An antibody Fv against the Acinetobacter lipoprotein Blc

The starting design was an antibody Fv modelled against the outer membrane lipoprotein Blc from Acinetobacter. Structures and binding effects here are model predictions, and experiments might show otherwise.

Target: MKRKKLVTVTALAIGLATLAYRKKKHAEHRPHAVDQINLERYLGQWYEIAHLPNYFQKTSSTDTTASYRLNPDQTIAVKNRCLDPKGRVRIAQGTAYAQNKGKSELKVSFLPKGLKWLPCSKGDYWVLRIDPHYQTALVGDGAHKYLWLLSRTPTIAQDTYDSFIATAKEQGFPVEKLHRTQHTRSQ

Starting design: VH: EVQLVESGGGLVQPGGSLRLSCAASGFTLSNFFLHWVRQAPGKGLEWIGEILARGGATNVHEKFKDRFTISVDKAKNSAYLQMNSLRAEDTAVYYCTRDFTPSFGSGGFGVWGQGTLVTVSS VL: DIQLTQSPSSLSASVGDRVTITCRASESLSNYYYSSLQWYQQKPGKAPKLLIYAASKLLSGVPSRFSGSGSGTDFTLTISSLQPEDFATYYCQQTFSNYTFGQGTKLEIK

Modelled complex:
């Protein structure tokens, strides 16, 4: 009886400690948006420097930019542009909706209003890091599935790239899978 | 009231230059894409280019890239189309227009000026 | 550039008629989410007016007799019961790859 109780209590305590350790470890790696951004300074054009592979961006596309502006209703107009492998311009437009007071966690939708019941119709847009001069931004989702490194210029210094990628790695993103975006125009 | 007003059109000789203005009122231009579109007499609409007024990023159609430049003056809340080396086929009404982005999906050009006529003739 | 071909180039119709105008693109205007096709109305001496965006979405303030449909390369503007103020030229526009307009369809009173 005593040995059975001791083994049971010890096994339960070890199990609880293991769960607490894993929960703490996951929390330390979960993406964390910055507390706030100055949205007006964030608006305008951003060049994509790198992205994680995803189902809606072809890895052979070049010259990818994202442009943000305010709509009259205070939602954010999104215009994404790239060149396809044949050099043809491709444009996608959508709307972003701030989800927190700091406007650092957003949802982006490209679908018609009547299709909101489609779960894949909206994407997280969390500003994970931004420099004080709003020249370089790191954006991802809550599930480590999407990641973009954005810059006001089509190229950035390697030290800046490495620093922002280290932030993404610290937040649990699979940075080894990143694709560097080629820019062939705009300079 | 949201308005765009073009000005600066007129008669110019071939090879000449002309600068068109687009004055915005009722909204801040720097928060929008602005486009230039032309329409030759009796013809259809032809897109020339766009500017994102915040930051001044432009996208001009390859047909015009060497002769036409789009710019913005934030202090005057105005955009400009500089046209050089003008030809007879550049005779058209020139419109400035502001994009419309719906809550979802693709939008078009939602606000238009009245247009300004440019005539290129000897 | 993506070419847009409208049909017919012109037509005559009477008040109360149902009118259909088509726009065909040289390549698909659809991404994973929507079709990048707009319709405009232009009256003589006036700037174009946006009627329909994303192929089928009616701009606020546009009469419900206007409707748009289609996807991929084939799109249609329909006016269900023609009114005197609807006599104009109609243009389609794509925004999938820069911006291109169709050649226009002139709708005249019979």
């Amino acid at each position: 009886m005593k040995r059975k109780k001791l083994v049971t209590v010890t096994a339960l305590a070890i199990g609880l400690a293991t769960l607490a350790y894993r929960k703490k470890k996951h929390a330390e790696h979960r993406p964390h948006a910055v507390d706030q951004i100055n949205l007006e300074r964030y608006l305008g054009q951003w060049y994509e420097i790198a992205h994680l592979p995803n189902y809606f961006q072809k890895t052979s596309s070049t010259d990818t930019t994202a442009s943000y502006r305010l709509n009259p209703d205070q939602t954010i107009a999104v215009k994404n542009r790239c060149l396809d492998p044949k050099g043809r311009v491709r444009i996608a437009q959508g709307t972003a909706y701030a989800q927190n007071k700091g406007k650092s966690e957003l949802k982006v939708s490209f679908l018609p209003k009547g299709l909101k019941w489609l779960p894949c119709s909206k994407g997280d847009y969390w500003v994970l890091r931004i420099d004080p001069h709003y020249q370089t931004a790191l954006v991802g989702d809550g599930a480590h599935k999407y990641l973009w490194l954005l810059s006001r210029t089509p190229t950035i210094a390697q030290d800046t790239y490495d620093s922002f990628i280290a932030t993404a790695k610290e937040q649990g993103f699979p940075v080894e899978k990143l694709h560097r975006t080629q820019h062939t125009r705009s300079q | 009231e949201v308005q765009l007003v073009e000005s600066g059109g007129g008669l110019v000789q071939p090879g000449g230059s002309l600068r068109l203005s687009c004055a915005a009122s009722g909204f801040t231009l720097s928060n929008f894409f602005l486009h230039w579109v032309r329409q030759a007499p009796g013809k259809g609409l032809e897109w020339i280019g766009e500017i994102l007024a915040r930051g001044g990023a432009t996208n001009v159609h390859e047909k015009f890239k060497d002769r036409f430049t789009i710019s913005v003056d934030k202090a005057k809340n105005s955009a400009y189309l500089q046209m050089n080396s003008l030809r007879a086929e550049d005779t058209a009404v020139y419109y400035c227009t502001r994009d419309f982005t719906p809550s979802f999906g693709s939008g078009g050009f939602g606000v238009w000026g009245q247009g300004t006529l440019v005539t290129v003739s000897s | 550039d993506i070419q847009l071909t409208q049909s017919p180039s012109s037509l005559s119709a009477s008040v109360g008629d149902r009118v259909t105008i088509t726009c065909r693109a040289s390549e698909s205007l659809s991404n994973y989410y929507y079709s990048s096709l707009q319709w405009y109305q232009q009256k003589p001496g006036k700037a174009p007016k946006l009627l329909i965006y994303a192929a089928s979405k009616l701009l606020s303030g546009v009469p419900s007799r206007f409707s748009g449909s289609g996807s991929g390369t084939d799109f249609t503007l329909t006016i269900s019961s023609l009114q005197p103020e609807d006599f104009a030229t109609y243009y389609c526009q794509q925004t999938f790859s820069n911006y291109t307009f169709g050649q226009g369809t002139k709708l005249e009173i019979k």

Binder residues are marked HC (heavy chain) or LC (light chain) and numbered sequentially along each chain; unmarked residues are the target's. The Fv lay across a basic sheet, pairing HC D99 with R69, HC E50 with K79 and R81, and LC E27 with R88 and R90. Its aromatic side chains covered a neighboring hydrophobic loop, F110 to P112. This design was the initial reference, and any variant predicted to improve on the reference replaced it.

The first variant combined HC F32->Y, HC G105->A and LC N98->I. HC F32 had grazed R69, HC G105 had brushed Q93 and F110, and LC N98 had rested on V89. Modeling suggested that the binder lost much affinity. LC I98 still met V89, but the pose shifted, and hydrogen bonds from HC T101 to R69 and LC S97 to R90 disappeared. The added bulk may have displaced the loops, though no single change could be blamed.

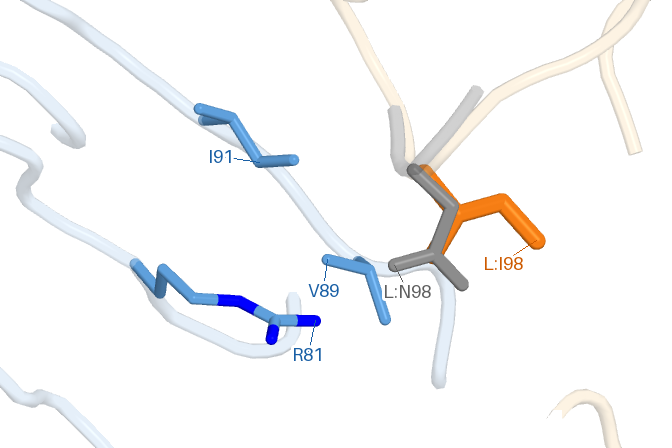
LC N98->I beside R81, V89 and I91, with the old side chain gray, the new one orange and target residues blue. The close-ups each come from a single predicted structure, whose polar contacts are dashed; the description keeps to bonds found in a majority of the models.

Next came HC F100->M, HC F104->L and LC Y34->D. HC F100 had no lasting contact, HC F104 lay against L111 and P112, and LC Y34 touched F110 and hydrogen-bonded to the Q93 backbone. With these changes, the Fv became a far weaker binder in the model. It had no reliable pose, perhaps because aromatic cover was stripped from the hydrophobic loop.

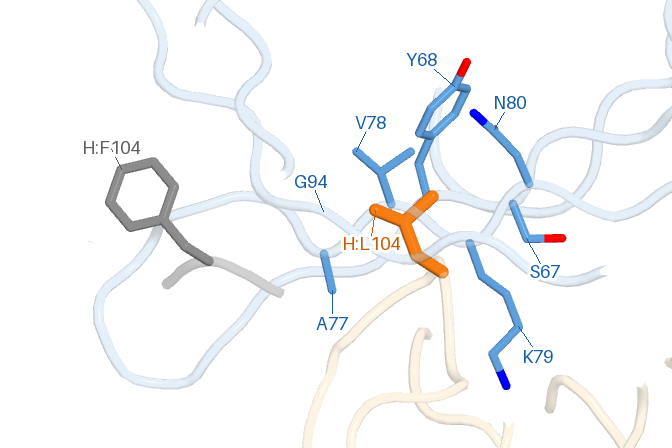
HC F104->L, laid onto the reference pose, with A77, V78, K79 and G94.

HC R54->L was paired with HC S103->I. The arginine had lain on L43 and G44 and bonded to the E40 backbone, while the serine's backbone bonded to T95. The predicted effect was unfavorable for binding. HC L54 kept the packing without the hydrogen bond, HC I103 kept its bond and reached K113, and HC D99 switched from R69 to K79. The added nonpolar contact apparently did not offset the disturbed polar ones.

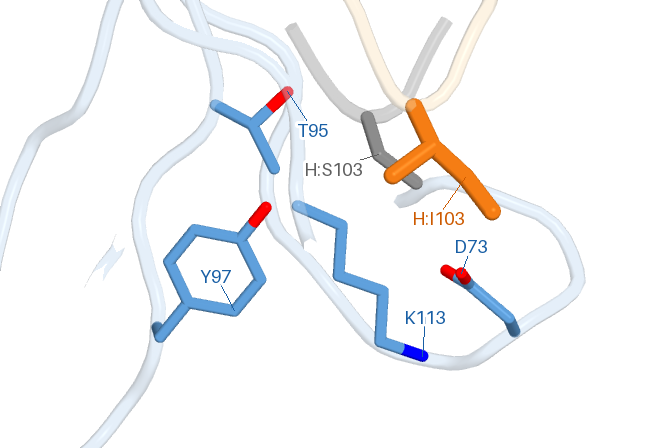
HC S103->I near T95, Y97 and K113.

HC F104->Y and LC N98->D altered the residues resting on L111 and P112 and on V89, respectively. Predicted affinity improved, and this variant became the reference. Both positions kept their packing, and LC D98 took over the salt bridge to R81 from HC E50. HC L52 gained R69, while LC S97 lost R90 and LC Y99 lost I91. A carboxylate beside R81 was a plausible benefit, but the tyrosine may also have contributed.

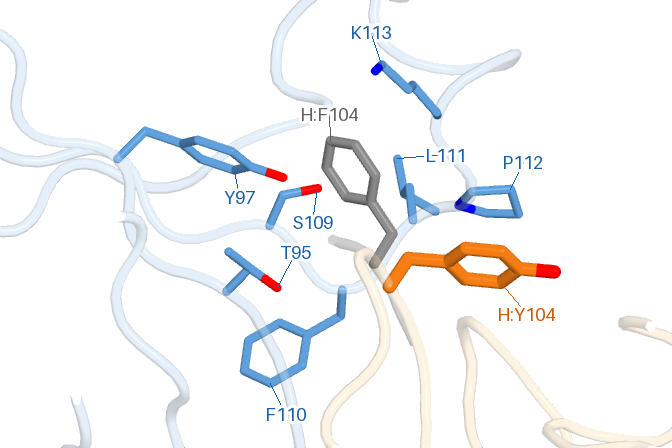
HC F104->Y beside L111, P112 and K113.

HC T58->I changed a residue with no stable contact, and HC S106->A a hydrogen-bond partner of Q93. The binder was expected to hold the target about as tightly as the reference, which stayed. HC I58 made no contact and HC A106 only skimmed Q93, while HC N59 gained R81 and HC L52 lost Q45. The serine's bond seemed dispensable, perhaps because water could replace it.

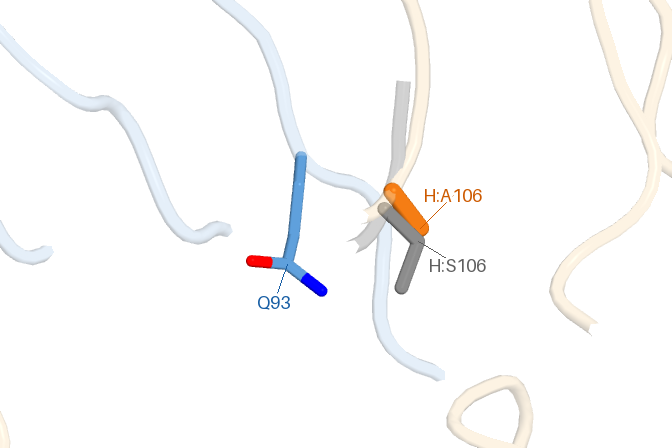
HC S106->A beside Q93.

Another variant carried HC D99->F, HC F109->R and LC D98->T. The aspartates had paired with R69 and R81, respectively, and HC F109 had no regular partner. Modeling suggested a large loss of affinity. Both salt bridges vanished and the Fv shifted, with HC F99 and HC R109 making no lasting contact and LC T98 keeping only V89. Removing acids while adding a base probably suited this positive surface poorly.

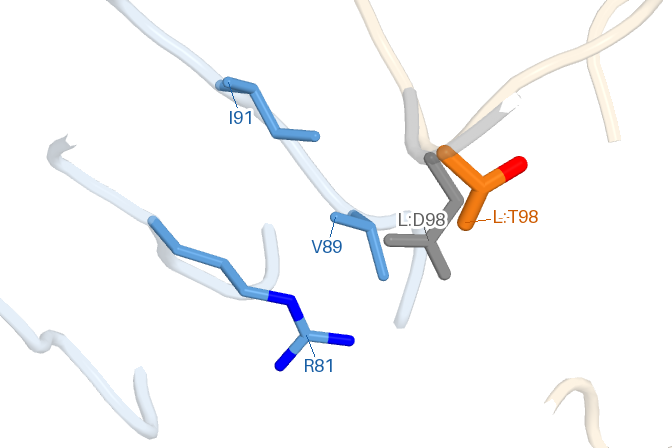
LC D98->T near R81, V89 and I91.

LC Y33->N and LC S97->Y replaced a ring lying on F110 and L111 and a serine bonded to the V89 backbone. Once they were introduced, the Fv was predicted to be a much weaker binder. No dependable pose emerged. Asparagine may have been too small and polar for the hydrophobic loop, or tyrosine too large beside the strand.

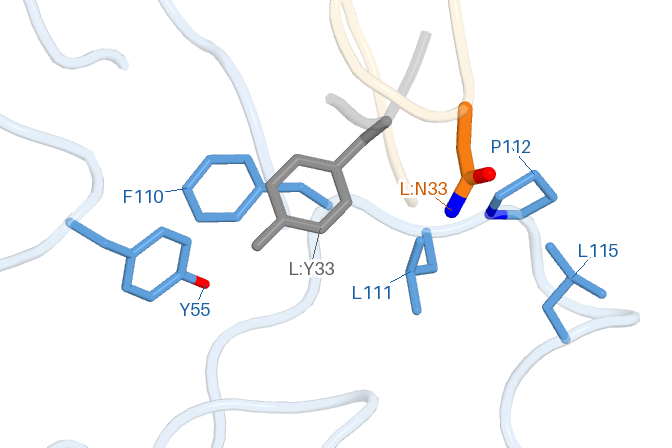
LC Y33->N, laid onto the reference pose, with F110, L111, P112 and L115.

LC N31->Q came with LC F96->Y. The asparagine had only grazed A92; the phenylalanine lay against R90 and shared a backbone hydrogen bond with I91. The computed effect was favorable, and the variant became the reference. LC Y96 preserved both contacts, and LC Q31 bonded to the I91 backbone. Glutamine's extra methylene probably brought its amide within reach of the strand, although the changes were not tested separately.

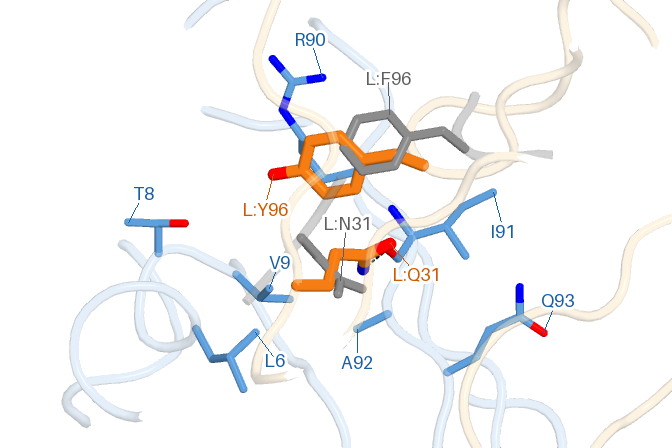
LC F96->Y and LC N31->Q beside R90, I91 and A92.

HC R54->L was then combined with HC D99->E. In this reference, HC R54 formed a salt bridge with E40 and lay on L43 and G44, while HC D99 paired with R69. Predicted affinity was essentially unaltered, and the reference stayed. HC L54 kept only the packing, HC E99 paired with K79, and HC T101 bonded to R69. The new polar arrangement may have offset the loss at E40.

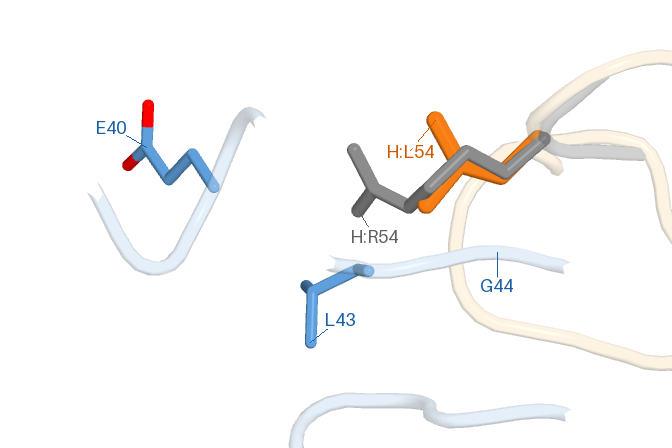
HC R54->L beside E40, L43 and G44.

HC R54->Q, LC Q31->M and LC Y96->F altered the partners of E40, the I91 backbone and R90, respectively. Following these changes, the Fv was expected to bind far less tightly. The pose moved. HC Q54 bonded to the E40 backbone but left L43 and G44, LC M31 traded its hydrogen bond for packing on A92, and LC F96 kept its contacts. Losses at both ends of the interface may have added up.

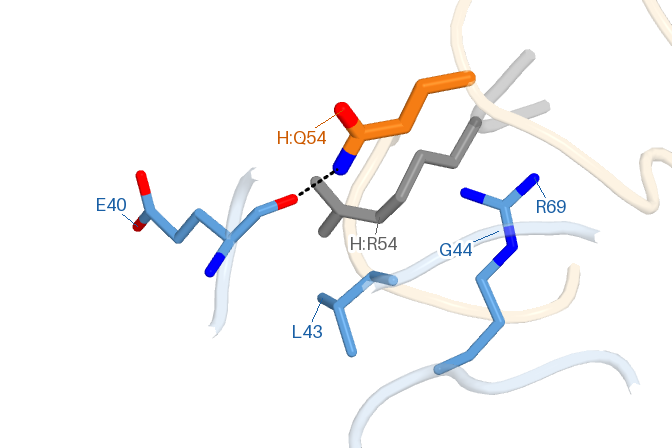
HC R54->Q with E40, L43, G44 and R69.

HC T101->F accompanied LC Y99->R. The threonine had bonded to N71 and touched A77, and the tyrosine had bonded to K79. Modeling suggested that affinity fell sharply. The complex could not be placed with confidence. Phenylalanine may have crowded the sheet, and arginine would have brought a positive charge close to K79.

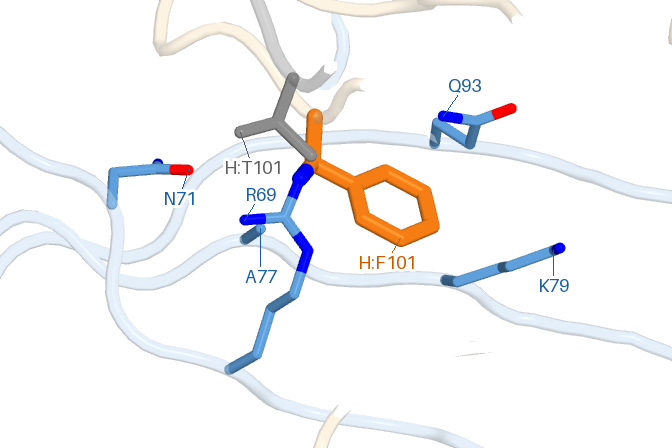
HC T101->F among R69, N71, A77 and K79.

HC L52->F, LC E27->A and LC Y33->L were made together. HC L52 had fitted against G44, Q45 and R69, LC E27 had paired with R88 and R90, and LC Y33 had covered L111 and L115. The Fv became a far weaker binder in the prediction. Without a trustworthy pose, crowding near G44, lost charge pairing and reduced cover of the loop all remained possible causes.

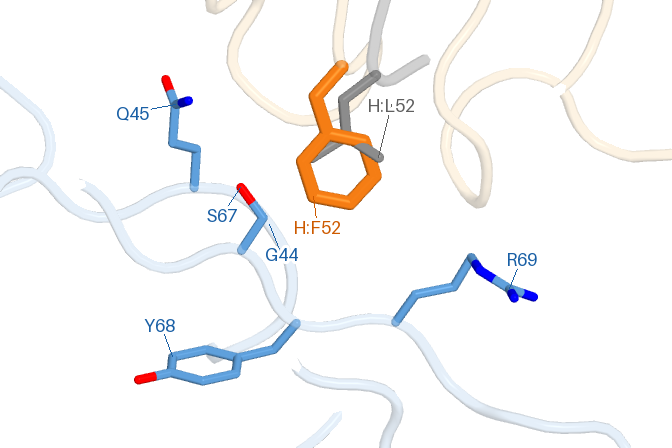
HC L52->F near G44, Q45 and R69.

HC L52->Y changed the same leucine, alongside HC N59->D at a residue hydrogen-bonded to R81. The predicted effect was strongly unfavorable. Again there was no reliable pose. Both variants with a ring at HC position 52 fared badly, suggesting limited room, though neither isolated it. The new aspartate might also have been repelled by the binder's own acids near R81.

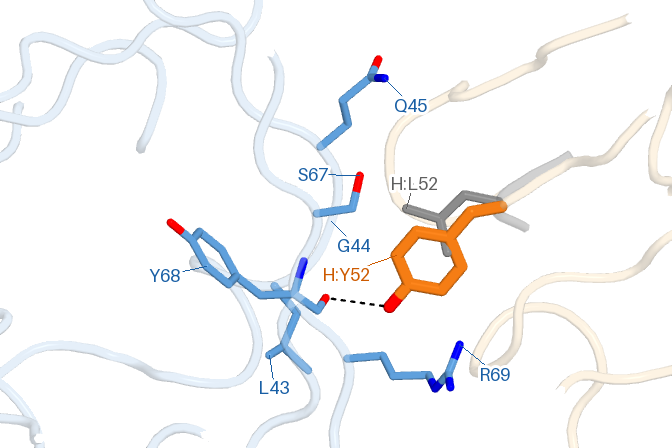
HC L52->Y near G44, Q45, S67 and R69.

HC S103->G and HC Y104->F changed a backbone partner of T95 and the ring on L111 and P112. Predicted affinity was compromised. HC G103 lost steady contact, and HC F104 held only P112. Glycine may have loosened the loop, since the earlier phenylalanine had reached L111 when serine preceded it, but the missing hydroxyl could also have mattered.

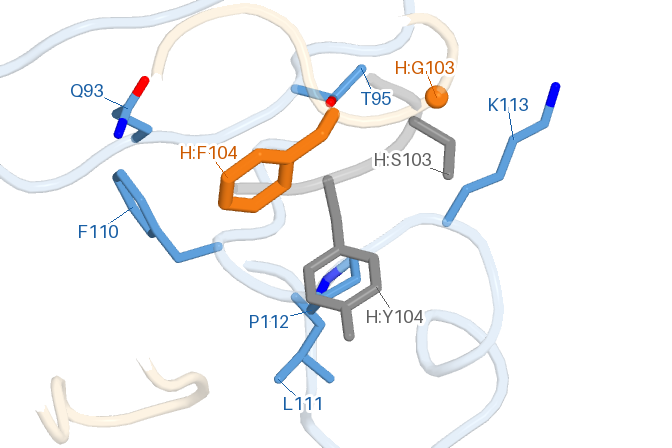
HC Y104->F and HC S103->G near T95, L111 and P112.

HC S30->N, HC D99->E and LC S97->G followed. HC S30 had no persistent contact, HC D99 paired with R69, and LC S97 bonded to the V89 backbone. The variant was expected to bind more tightly and became the reference. HC E99 again paired with K79 while HC T101 bonded to R69. HC N30 stayed clear of the target, LC G97 merely skimmed V89 and R90, and LC Y99 regained I91. The longer acid may have organized the basic center better, or glycine may have let its loop settle closer.

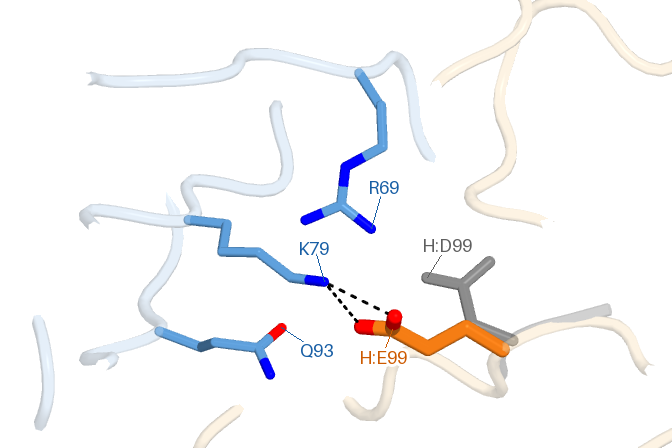
HC D99->E among R69, K79 and Q93.

LC Y32->W and LC Y33->F changed rings resting on F110 and on L111, P112 and L115, respectively. Modeling suggested that the binder retained about the same affinity, so the reference stayed. LC W32 moved to F56, and LC F33 kept the tyrosine's contacts. The ring at LC position 33 therefore seemed to matter more than its hydroxyl.

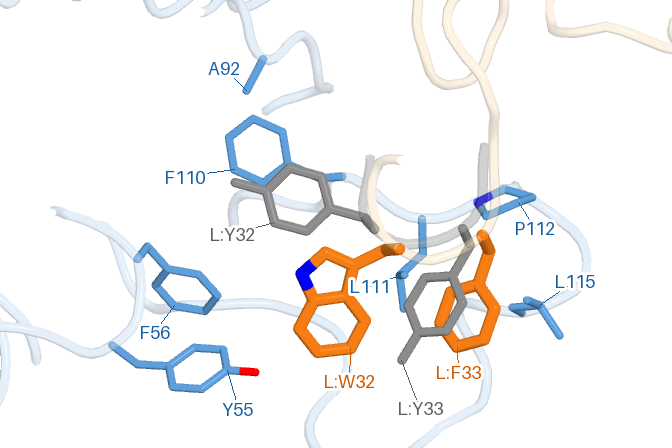
LC Y32->W and LC Y33->F with F56, F110, L111, P112 and L115.

The best design carried HC S30->N, HC D99->E, HC F104->Y, LC N31->Q, LC F96->Y, LC S97->G and LC N98->D. It was predicted to bind far better than the starting design, with a confidently modelled interface.

Final design: VH: EVQLVESGGGLVQPGGSLRLSCAASGFTLNNFFLHWVRQAPGKGLEWIGEILARGGATNVHEKFKDRFTISVDKAKNSAYLQMNSLRAEDTAVYYCTREFTPSYGSGGFGVWGQGTLVTVSS VL: DIQLTQSPSSLSASVGDRVTITCRASESLSQYYYSSLQWYQQKPGKAPKLLIYAASKLLSGVPSRFSGSGSGTDFTLTISSLQPEDFATYYCQQTYGDYTFGQGTKLEIK

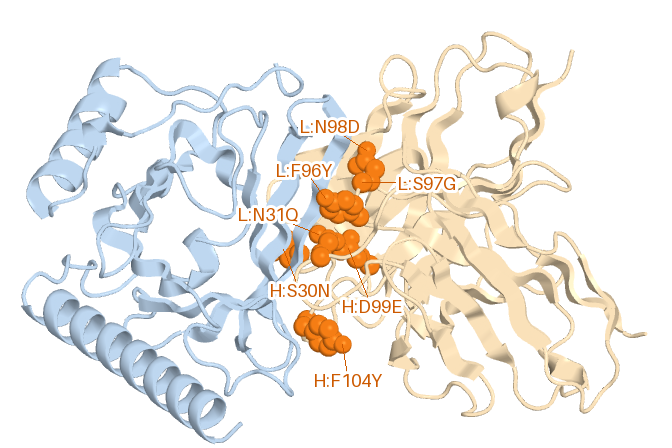
The final complex, with the target pale blue, the binder pale orange and side chains that differ from the start as orange spheres.

The predictions favored meeting the target's basic sheet with acids: HC E50 and HC E99 at K79, LC D98 at R81, and LC E27 at R88 and R90. Hydroxyls from HC T101 and LC Y99 completed the network at R69 and K79. The strand around I91 suited hydrogen bonds from the LC Q31 side chain and the LC Y96 backbone. The hydrophobic loop from F110 to L115 suited aromatic rings at HC 104, LC 32 and LC 33, while the G44 edge suited leucine at HC 52 and a long side chain, such as arginine, at HC 54.

Because changes came in groups, these preferences remained inferences. The predictions argued against removing acids or adding positive charge near the sheet, shrinking the rings over the hydrophobic loop, placing rings at HC 52, HC 101 or LC 97, and giving up serine at HC 103.